The surface this binder covers on the DUF4890 domain-containing protein from Altibacter is mostly helical and strongly basic. Lysines and arginines crowd it, with methionines and leucines forming greasier patches between them, and a short loop lies at one edge. The binder is a 92-residue minibinder of three helices.

Target sequence: MTLIAQTPDVDKKEMRKEMKQKMKDLTPEQAADLETKKLTLALDLSEAQQKEVKVLALEKAKKRKERSSGRQDRAEMTATEMYERKAKMMEERIEHKLKMKKILTEAQYEKWEKMSLTKRRGMKKHPQNRGNSKNK

Starting design: DKDFEKVEKIIEKVLDILIDIYIDVIEKVEKAGPPEARKIVTNAIDFLETMEDEVIEKIKKKGGDDDDAEDAVEYVEESFNFFEMQLLERLQ

Computed backbone of the complex, before any changes:
């Protein structure tokens, strides 16, 4: 164990509590705004595209928060109920993808889809991405 | 076997680490001039994106293809987006 003997830890502890509270208080609206800004930077979204993407990001964030709230109820679900829940989640993801395809240009959509696939492949070797975060 | 209690503990640990990184980076940015501040934030974001990939991989290993694991991945993406945006706001 290492002692941190500097100015009182109160300032850093207060900053930590504030950031933790901000994360806990993050609303679906704020999450959607953040995702939209990240996609705008990555895909060079127009202002019109940003508005439409934000609507979709908001729907996604709300549904995820609702599912998180009901997590313990899932332990009591029947096999049929779990199957129906899984099917609904798959349908929601398909619908989201189709709506994004309508909003984005073909080039933006291909990049968006590639970003999603790359993140989901895990730590296995990526295509040779020199200068990517993998090499830092 | 999928152990979502372990996934939740991974998420809590990651949030603590993200907060620590944010505090450390902000402290350095406050001492830097604008060109150095930009480099500090850019490097921090690159590190966070690498860390995000590793966290998502861990969640997939623990949760597999379960829909709860996919929700956890989306939450992690949201959390990293939040901290990256907080860092970017310091560049202006």
């Amino acid at each position: 164990m290492t002692l941190i003997a500097q100015t009182p830890d109160v300032d850093k502890k207060e900053m930590r509590k504030e950031m933790k509270q901000k994360m806990k208080d993050l609303t679906p609206e704020q999450a959607a705004d953040l995702e939209t800004k990240k996609l705008t930077l990555a895909l060079d979204l127009s202002e019109a595209q940003q508005k439409e993407v934000k609507v979709l990001a908001l729907e996604k964030a709300k549904k995820r928060k609702e599912r998180s709230s009901g997590r313990q109820d899932r332990a009591e679900m029947t096999a049929t109920e779990m199957y129906e829940r899984k099917a609904k989640m798959m349908e929601e993801r398909i619908e989201h993808k189709l709506k994004m395809k309508k909003i984005l240009t073909e080039a933006q959509y291909e990049k968006w889809e590639k970003m999603s696939l790359t993140k989901r492949r895990g730590m296995k070797k990526h295509p040779q991405n020199r200068g990517n975060s993998k090499n830092k | 076997d999928k152990d979502f209690e372990k996934v939740e503990k991974i998420i809590e640990k990651v949030l603590d680490i993200l907060i620590d990184i944010y505090i450390d980076v902000i402290e350095k940015v406050e001492k830097a001039g604008p060109p150095e501040a930009r480099k500090i934030v850019t490097n921090a974001i690159d590190f966070l994106e690498t860390m995000e990939d590793e966290v998502i991989e861990k969640i997939k290993k623990k949760g597999g293809d379960d829909d709860d694991a996919e929700d956890a991945v989306e939450y992690v993406e949201e959390s990293f987006n939040f901290f990256e945006m907080q860092l970017l706001e310091r560049l202006q």

In the starting model, binder helices 1 and 3 make most of the contacts. Acidic residues such as Asp16, Asp20 and Asp71 pair with target lysines and arginines, while Phe82 sits among target Met19, Lys22, Met23 and Leu34. Helix 2 touches the target more sparsely, around target Lys119 and Gly122. The structures here are computed, and every effect on binding is a structure prediction model's score of the interface, not a laboratory measurement.

### Ile23→Phe + Tyr75→Lys

Ile23, on binder helix 1, lay against target Met15 and Arg16. Tyr75, on helix 3, only grazed target Met23 and Arg64. The calculation rated this design about level with the template, which stayed unchanged. Phe23 kept both contacts and added target Met19, while Lys75 retained only a light touch on Arg64. A possible reason for the lack of gain is that a positive Lys75 suits such a basic surface poorly, offsetting the larger aromatic ring.

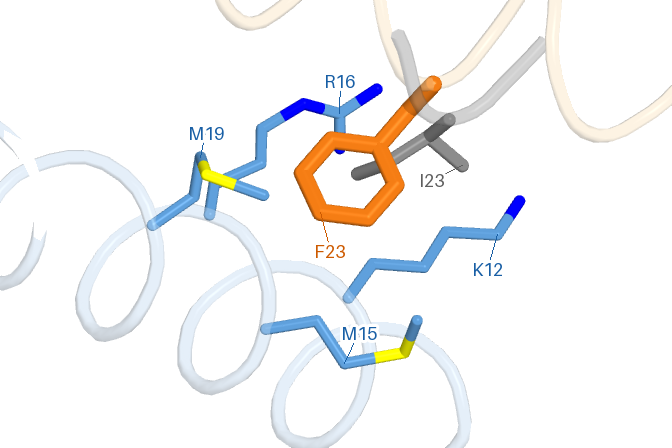
Close-up of Ile23→Phe, with the old side chain gray, the new one orange and the target's Lys12, Met15, Arg16 and Met19 blue. These views use one predicted model apiece and draw its polar contacts as dashes; the text counts only contacts that most of the models share.

### Glu74→Gly + Gln86→Ser

Glu74, on helix 3, formed salt bridges with target Arg64 and Arg93. Gln86, near the end of that helix, brushed target Met19 and Lys22. Neither favored nor disfavored by the calculation, this pair left the template as it was. Gly74 barely reached Arg64 and Ser86 barely reached Met19. The binder also shifted, losing salt bridges from Glu8, Glu52 and Glu77. Why so many lost charge pairs cost so little is not clear from the contacts.

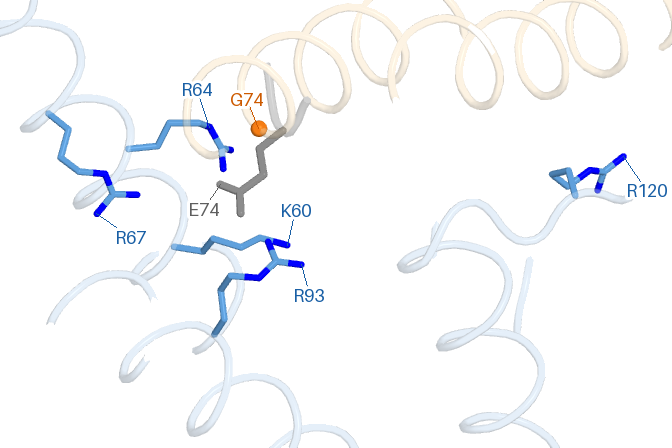
Close-up of Glu74→Gly with the target's Lys60, Arg64, Arg67, Arg93 and Arg120.

### Ile19→Asn + Glu27→Gln + Glu84→Gln

Ile19, on helix 1, rested on target Arg16, Met19 and Lys20. Glu27 made a salt bridge with target Lys12, and Glu84, on helix 3, made one with target Lys38. This design was disfavored by the calculation, so none of the three substitutions was kept. The model gave no reliable placement, leaving no new contacts to interpret. One plausible factor is the loss of two negative charges facing lysines.

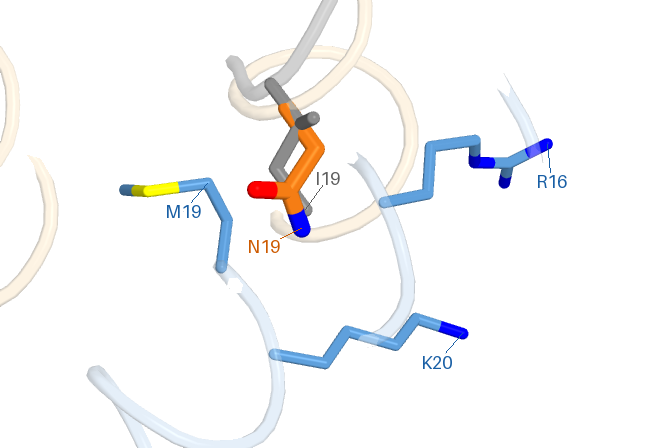
Close-up of Ile19→Asn with the target's Arg16, Met19 and Lys20.

### Asn43→Glu + Glu70→Met

Asn43, on helix 2, had no steady contact with the target. Glu70, on helix 3, lay against target Arg93 and formed a salt bridge with target Arg120. The calculation disfavored the pair, and the template stood. Again the complex was not placed reliably. Met70 is uncharged and cannot replace the salt bridge, which may have contributed, though the effect of Glu43 was not separated.

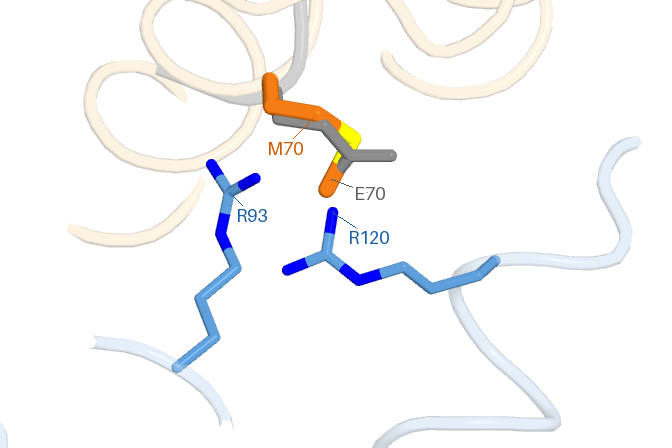
Close-up of Glu70→Met, with the variant laid onto the earlier design's pose, and the target's Arg93 and Arg120.

### Asp67→Pro + Glu74→Gly

Asp67, at the start of helix 3, touched target Lys86 and Met89 and formed a salt bridge with target Arg93. Glu74 still had its salt bridges to Arg64 and Arg93. Here the calculation favored the new design, and both substitutions passed into the template. Pro67 kept Lys86 and Met89, Gly74 only grazed Arg64, and the binder shifted. The contacts don't account for the gain. Proline's rigid ring often suits the first turn of a helix, so a steadier binder is one possible explanation.

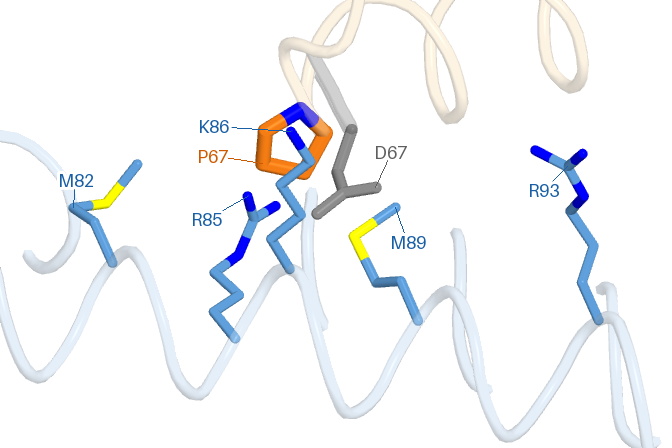
Close-up of Asp67→Pro with the target's Met82, Arg85, Lys86, Met89 and Arg93.

### Ile23→Ala + Glu78→Ala

In the new template, Ile23 touched target Lys12 and Met15. Glu78, on helix 3, lay against target Ala31 and formed a salt bridge with target Arg64. This double substitution was disfavored by the calculation and dropped. Ala23 kept its contacts, and binder Asp24 gained a salt bridge with Lys12, but Ala78 made only light touches. The lost charge opposite Arg64 is a likely contributor.

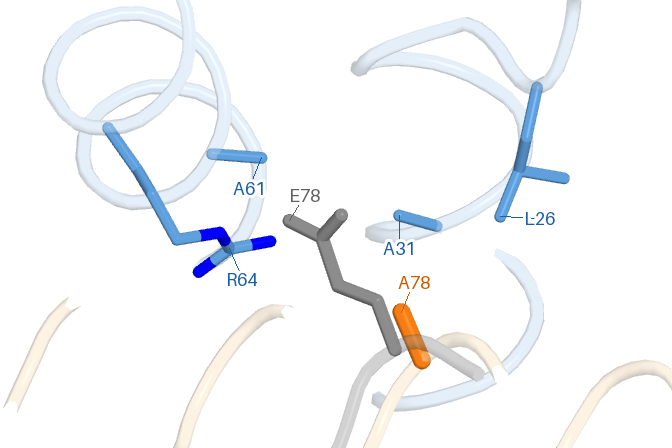
Close-up of Glu78→Ala with the target's Leu26, Ala31, Ala61 and Arg64.

### Ile23→Ala + Glu27→Asp + Asp66→His

Ile23 again started from Lys12 and Met15, and Glu27 from its salt bridge with Lys12. Asp66, in the loop before helix 3, had no steady target contact. The calculation came out against this design too, and the template did not change. Ala23 and Asp27 were left with faint contacts, while His66 reached target Met82 and Pro67 lost Met89. The shorter side chains at 23 and 27 probably reached the target less well.

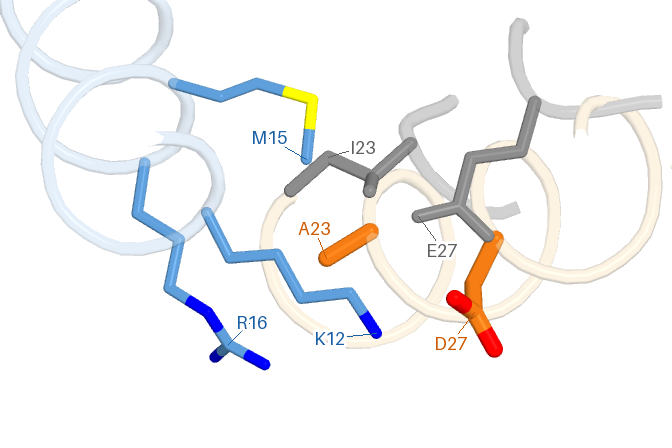
Close-up of Ile23→Ala and Glu27→Asp with the target's Lys12, Met15 and Arg16.

### Ile56→Glu + Pro67→Asp

Ile56, on helix 2, lay against target Lys119, and Pro67 against Lys86 and Met89. Together these substitutions were disfavored by the calculation, and Ile56 and Pro67 stayed. Glu56 barely met Lys119 and formed no salt bridge there, despite its opposite charge. Asp67 kept only Met89. Lost nonpolar contact at both sites may be the reason.

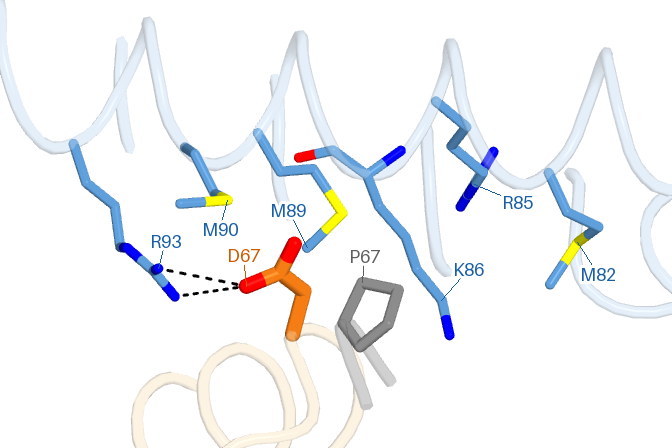
Close-up of Pro67→Asp with the target's Met82, Arg85, Lys86, Met89, Met90 and Arg93.

### Leu15→Phe + Glu52→Ala + Asp53→Glu

Leu15, on helix 1, touched target Met23. On helix 2, Glu52 formed a salt bridge with target Lys38 and Asp53 lay against target Lys119. The calculation saw no real difference, so the template carried on. Phe15 spread over target Met19, Lys20 and Met23, whereas Ala52 touched nothing steadily and Glu53 only skimmed target Lys125. The wider aromatic contact may have balanced the lost salt bridge.

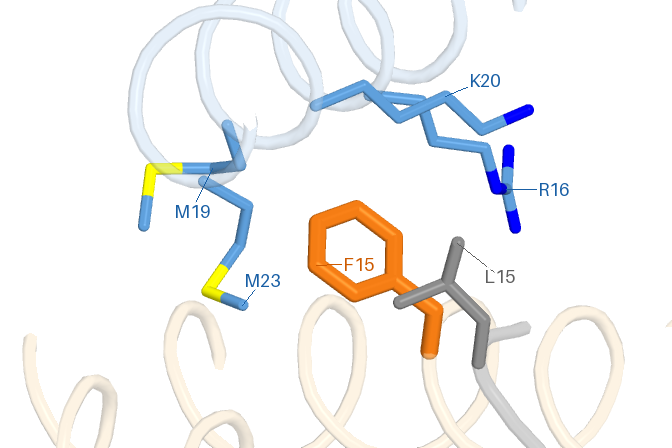
Close-up of Leu15→Phe with the target's Arg16, Met19, Lys20 and Met23.

### Glu8→Ala + Asp53→Tyr + Asp71→Asn

Glu8, on helix 1, paired with target Arg71, and Asp53 met Lys119. Asp71, on helix 3, touched target Arg64 and Arg67 and formed a salt bridge with Arg67. Disfavored by the calculation, the trio was set aside. Ala8 lost its contact and Tyr53 moved to target Lys124. Asn71 stayed near both arginines, with hydrogen bonds to the backbone of Arg64 and to target Ser68, but without a salt bridge. Two lost negative charges facing arginines offer a reasonable explanation.

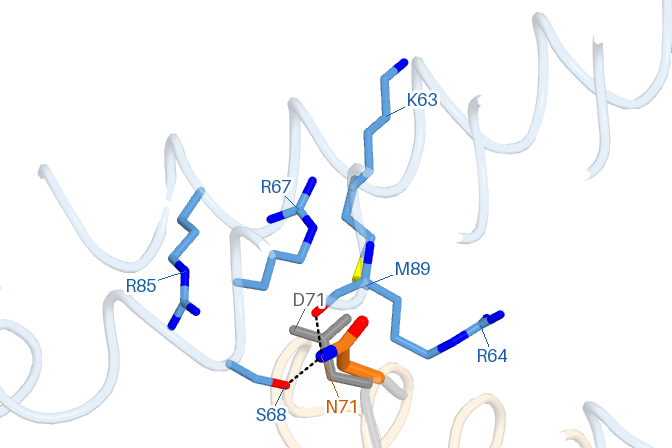
Close-up of Asp71→Asn with the target's Lys63, Arg64, Arg67, Ser68, Arg85 and Met89.

### Ile23→Ala + Gly74→Val + Glu78→Thr

Ile23 touched Lys12 and Met15, Gly74 grazed Arg64, and Glu78 held its salt bridge with Arg64. The calculation strongly disfavored this combination, and the template kept all three original residues. No trustworthy arrangement of the complex emerged, so the new contacts are unknown. Thr78 carries no charge to pair with Arg64, which may be part of the problem.

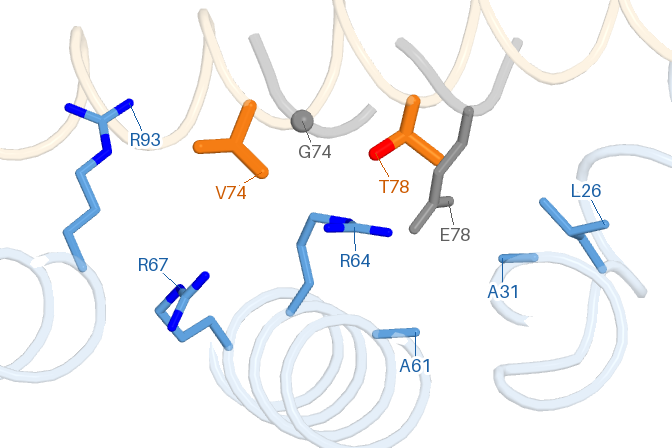
Close-up of Glu78→Thr and Gly74→Val with the target's Leu26, Ala31, Ala61, Arg64, Arg67 and Arg93.

### Pro67→Val + Gly74→Asp

Pro67 covered Lys86 and Met89, and Gly74 lightly touched Arg64. This design was disfavored by the calculation, leaving the template in place. Yet Val67 kept both contacts and added target Arg85, and Asp74 gained a salt bridge with Arg64. Ile19 did lose Met19, but the contacts as a whole don't explain the result.

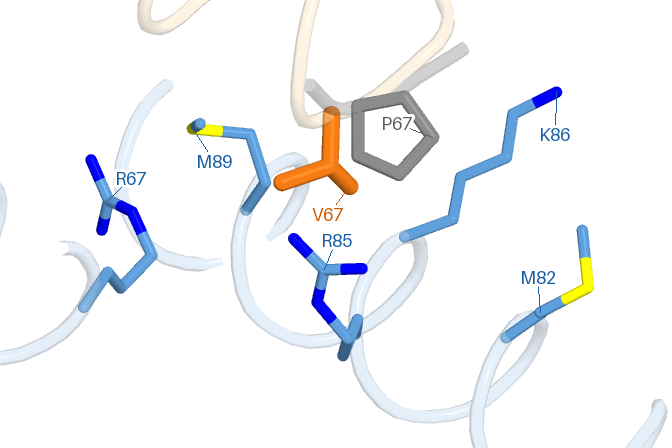
Close-up of Pro67→Val with the target's Arg67, Met82, Arg85, Lys86 and Met89.

### Tyr22→Leu + Pro67→Glu + Gly74→Asp

Tyr22, on helix 1, lay against target Met15 and Met19; Pro67 and Gly74 were as before. The verdict of the calculation was again unfavorable, and nothing was carried forward. Leu22 kept only Met19. Glu67 and Asp74 each formed a salt bridge with Arg93, but Pro67's contact with Lys86 was gone, and the binder shifted. Leucine's smaller, non-aromatic side chain may have covered the methionines less well.

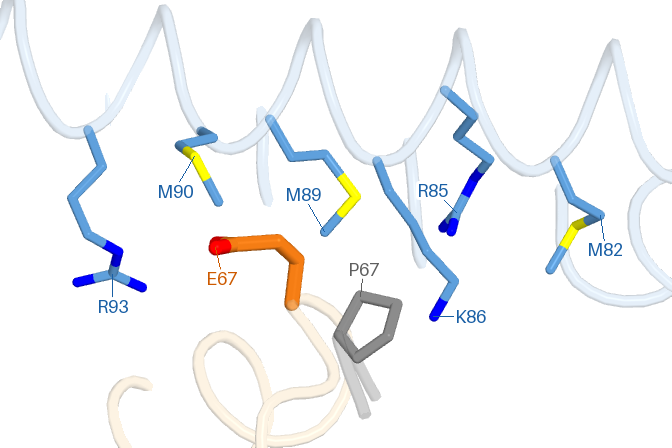
Close-up of Pro67→Glu with the target's Met82, Arg85, Lys86, Met89, Met90 and Arg93.

### Phe4→Gln + Ile19→Glu + Asp71→Glu

Phe4, near the start of helix 1, lay on target Arg71. Ile19 covered Arg16, Met19 and Lys20, and Asp71 paired with Arg67. The calculation disfavored the three together, so the template was retained. Glu19 gained salt bridges with Arg16 and Lys20, while Glu71 lost Arg64 and paired with Arg85 instead. Gln4 barely touched target Arg74; losing the aromatic surface over Arg71 may have hurt.

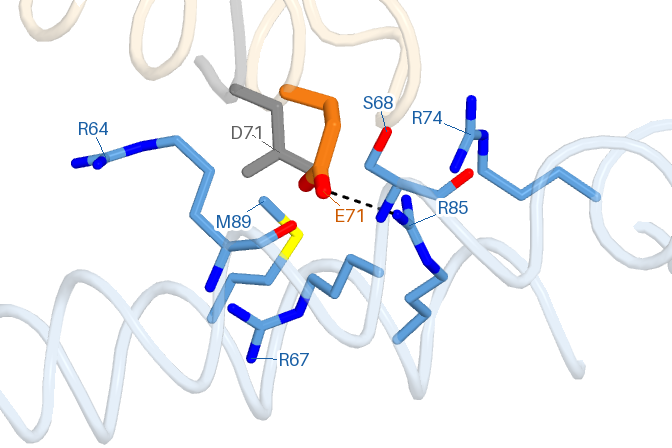
Close-up of Asp71→Glu with the target's Arg64, Arg67, Ser68, Arg74, Arg85 and Met89.

### Gly74→Asp + Asn81→Asp

Gly74 grazed Arg64, and Asn81, on helix 3, hydrogen-bonded to target Lys38. The calculation placed this design level with the template, which was not replaced. Asp74 formed salt bridges with Arg64 and Arg93, and Asp81 formed one with Lys38. The binder shifted as well. Extra charge pairs on an already acidic binder may add little, since charged groups must give up water to form them.

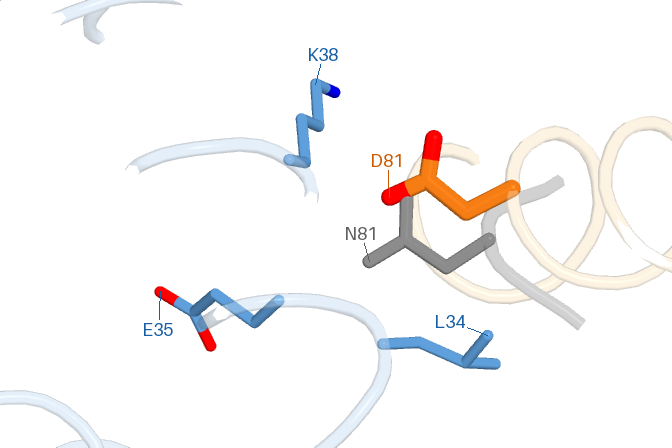
Close-up of Asn81→Asp with the target's Leu34, Glu35 and Lys38.

### Ile19→Ala + Lys39→Arg + Glu57→Gln

Ile19 still covered Arg16, Met19 and Lys20. Lys39, on helix 2, had no steady target contact, and Glu57, on the same helix, touched target Gly122. This time the design was favored by the calculation, and all three substitutions joined the template. Ala19 kept only Arg16, and neither Arg39 nor Gln57 made a steady contact. Glu12 gained a salt bridge with target Lys24, but the contacts give no full explanation.

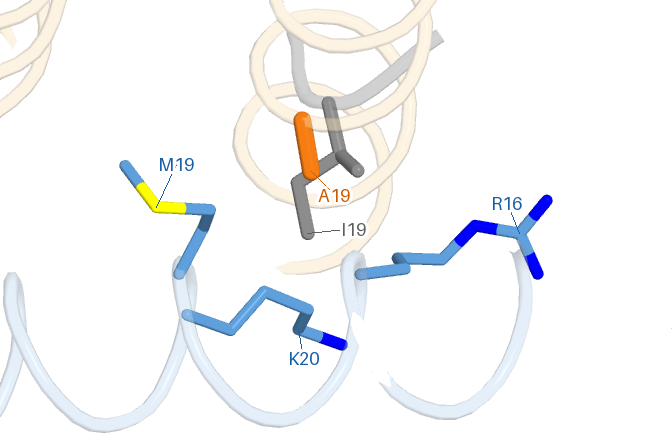
Close-up of Ile19→Ala with the target's Arg16, Met19 and Lys20.

### Ala19→Phe + Pro67→Ala

Ala19 now touched only Arg16, while Pro67 met Lys86, Met89 and target Met90. Strongly disfavored by the calculation, this pair was not adopted. Phe19 reached Met15, Arg16 and Met19, but Ala67 kept only Met89. The binder shifted and Glu12 lost its salt bridge with Lys24. The bulk of Phe19 may have forced a less suitable fit, though Ala67 could share the blame.

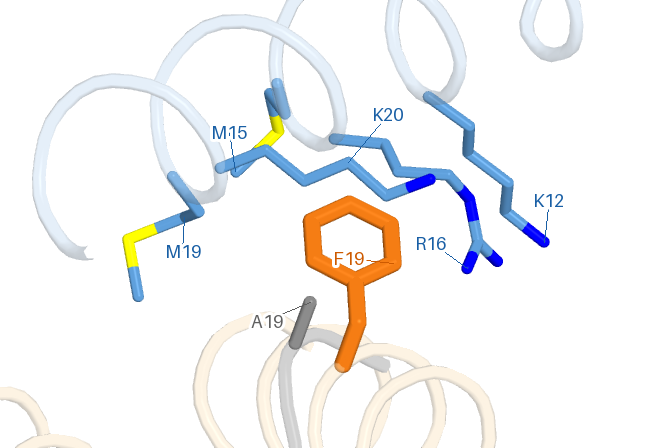
Close-up of Ala19→Phe with the target's Lys12, Met15, Arg16, Met19 and Lys20.

### Asp53→Ile + Gly63→Ala

Asp53 made only faint contact with target Lys119 and Arg120, and Gly63, at the other end of helix 2, made none. The calculation strongly favored this design, and both substitutions entered the template. Ile53 settled against Gly122, and the side chain of Gln57 now hydrogen-bonded to the backbone of Lys119 and Arg120. Ile53's nonpolar surface may suit this spot better than an acid that formed no salt bridge. Ala63 still touched nothing, and its share is unknown.

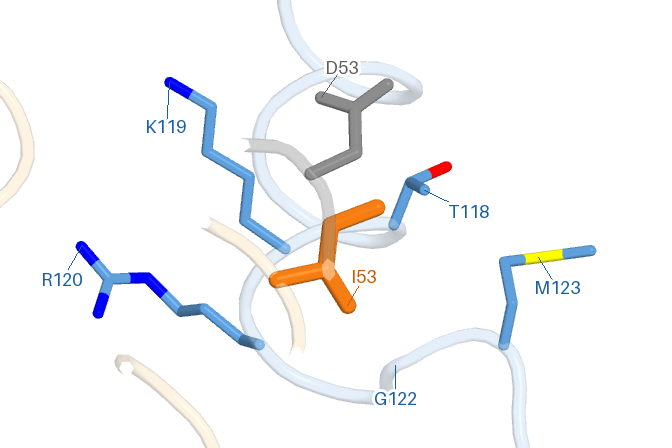
Close-up of Asp53→Ile with the target's Thr118, Lys119, Arg120, Gly122 and Met123.

### The resulting design

This last template is the best design overall, strongly favored over the start by the calculation. It carries Ile19→Ala + Lys39→Arg + Asp53→Ile + Glu57→Gln + Gly63→Ala + Asp67→Pro + Glu74→Gly.

Final design: DKDFEKVEKIIEKVLDILADIYIDVIEKVEKAGPPEARRIVTNAIDFLETMEIEVIQKIKKKAGDDPDAEDAVGYVEESFNFFEMQLLERLQ

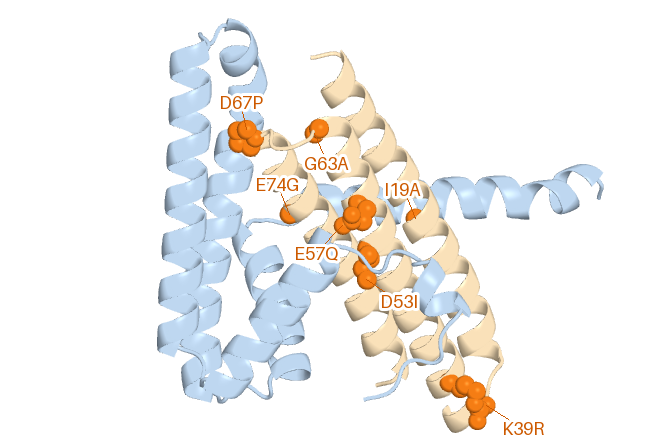
The whole final complex, with the target pale blue, the binder pale orange and the side chains that differ from the start shown as orange spheres.

### What this target wants from a binder

The predictions favor acids where they meet target lysines and arginines directly. Asp71 and Glu78 face Arg67 and Arg64, and every replacement tried at either was disfavored, always in company with other substitutions. Asp16, Asp20 and Asp68 form similar modelled pairs but were never varied. More charge is not automatically better: position 74 tolerated glycine or aspartate, depending on its partners.

Nonpolar side chains belong over the methionines and leucines. Phe82 fills that role in the model, untested, and designs with Ile23 cut to alanine all fared worse, though never alone. Position 19 seems to want something small: alanine came with a gain, while asparagine, glutamate and phenylalanine came with losses. Proline is the best-supported choice at 67, since aspartate, valine, glutamate and alanine all accompanied poorer predictions.

On helix 2, the predictions favor isoleucine at 53 and 56 near Lys119 and Gly122, with Gln57 reaching the backbone beside them. What to avoid is removing well-paired acids, adding bulk at 19, or judging a substitution by its contact list alone.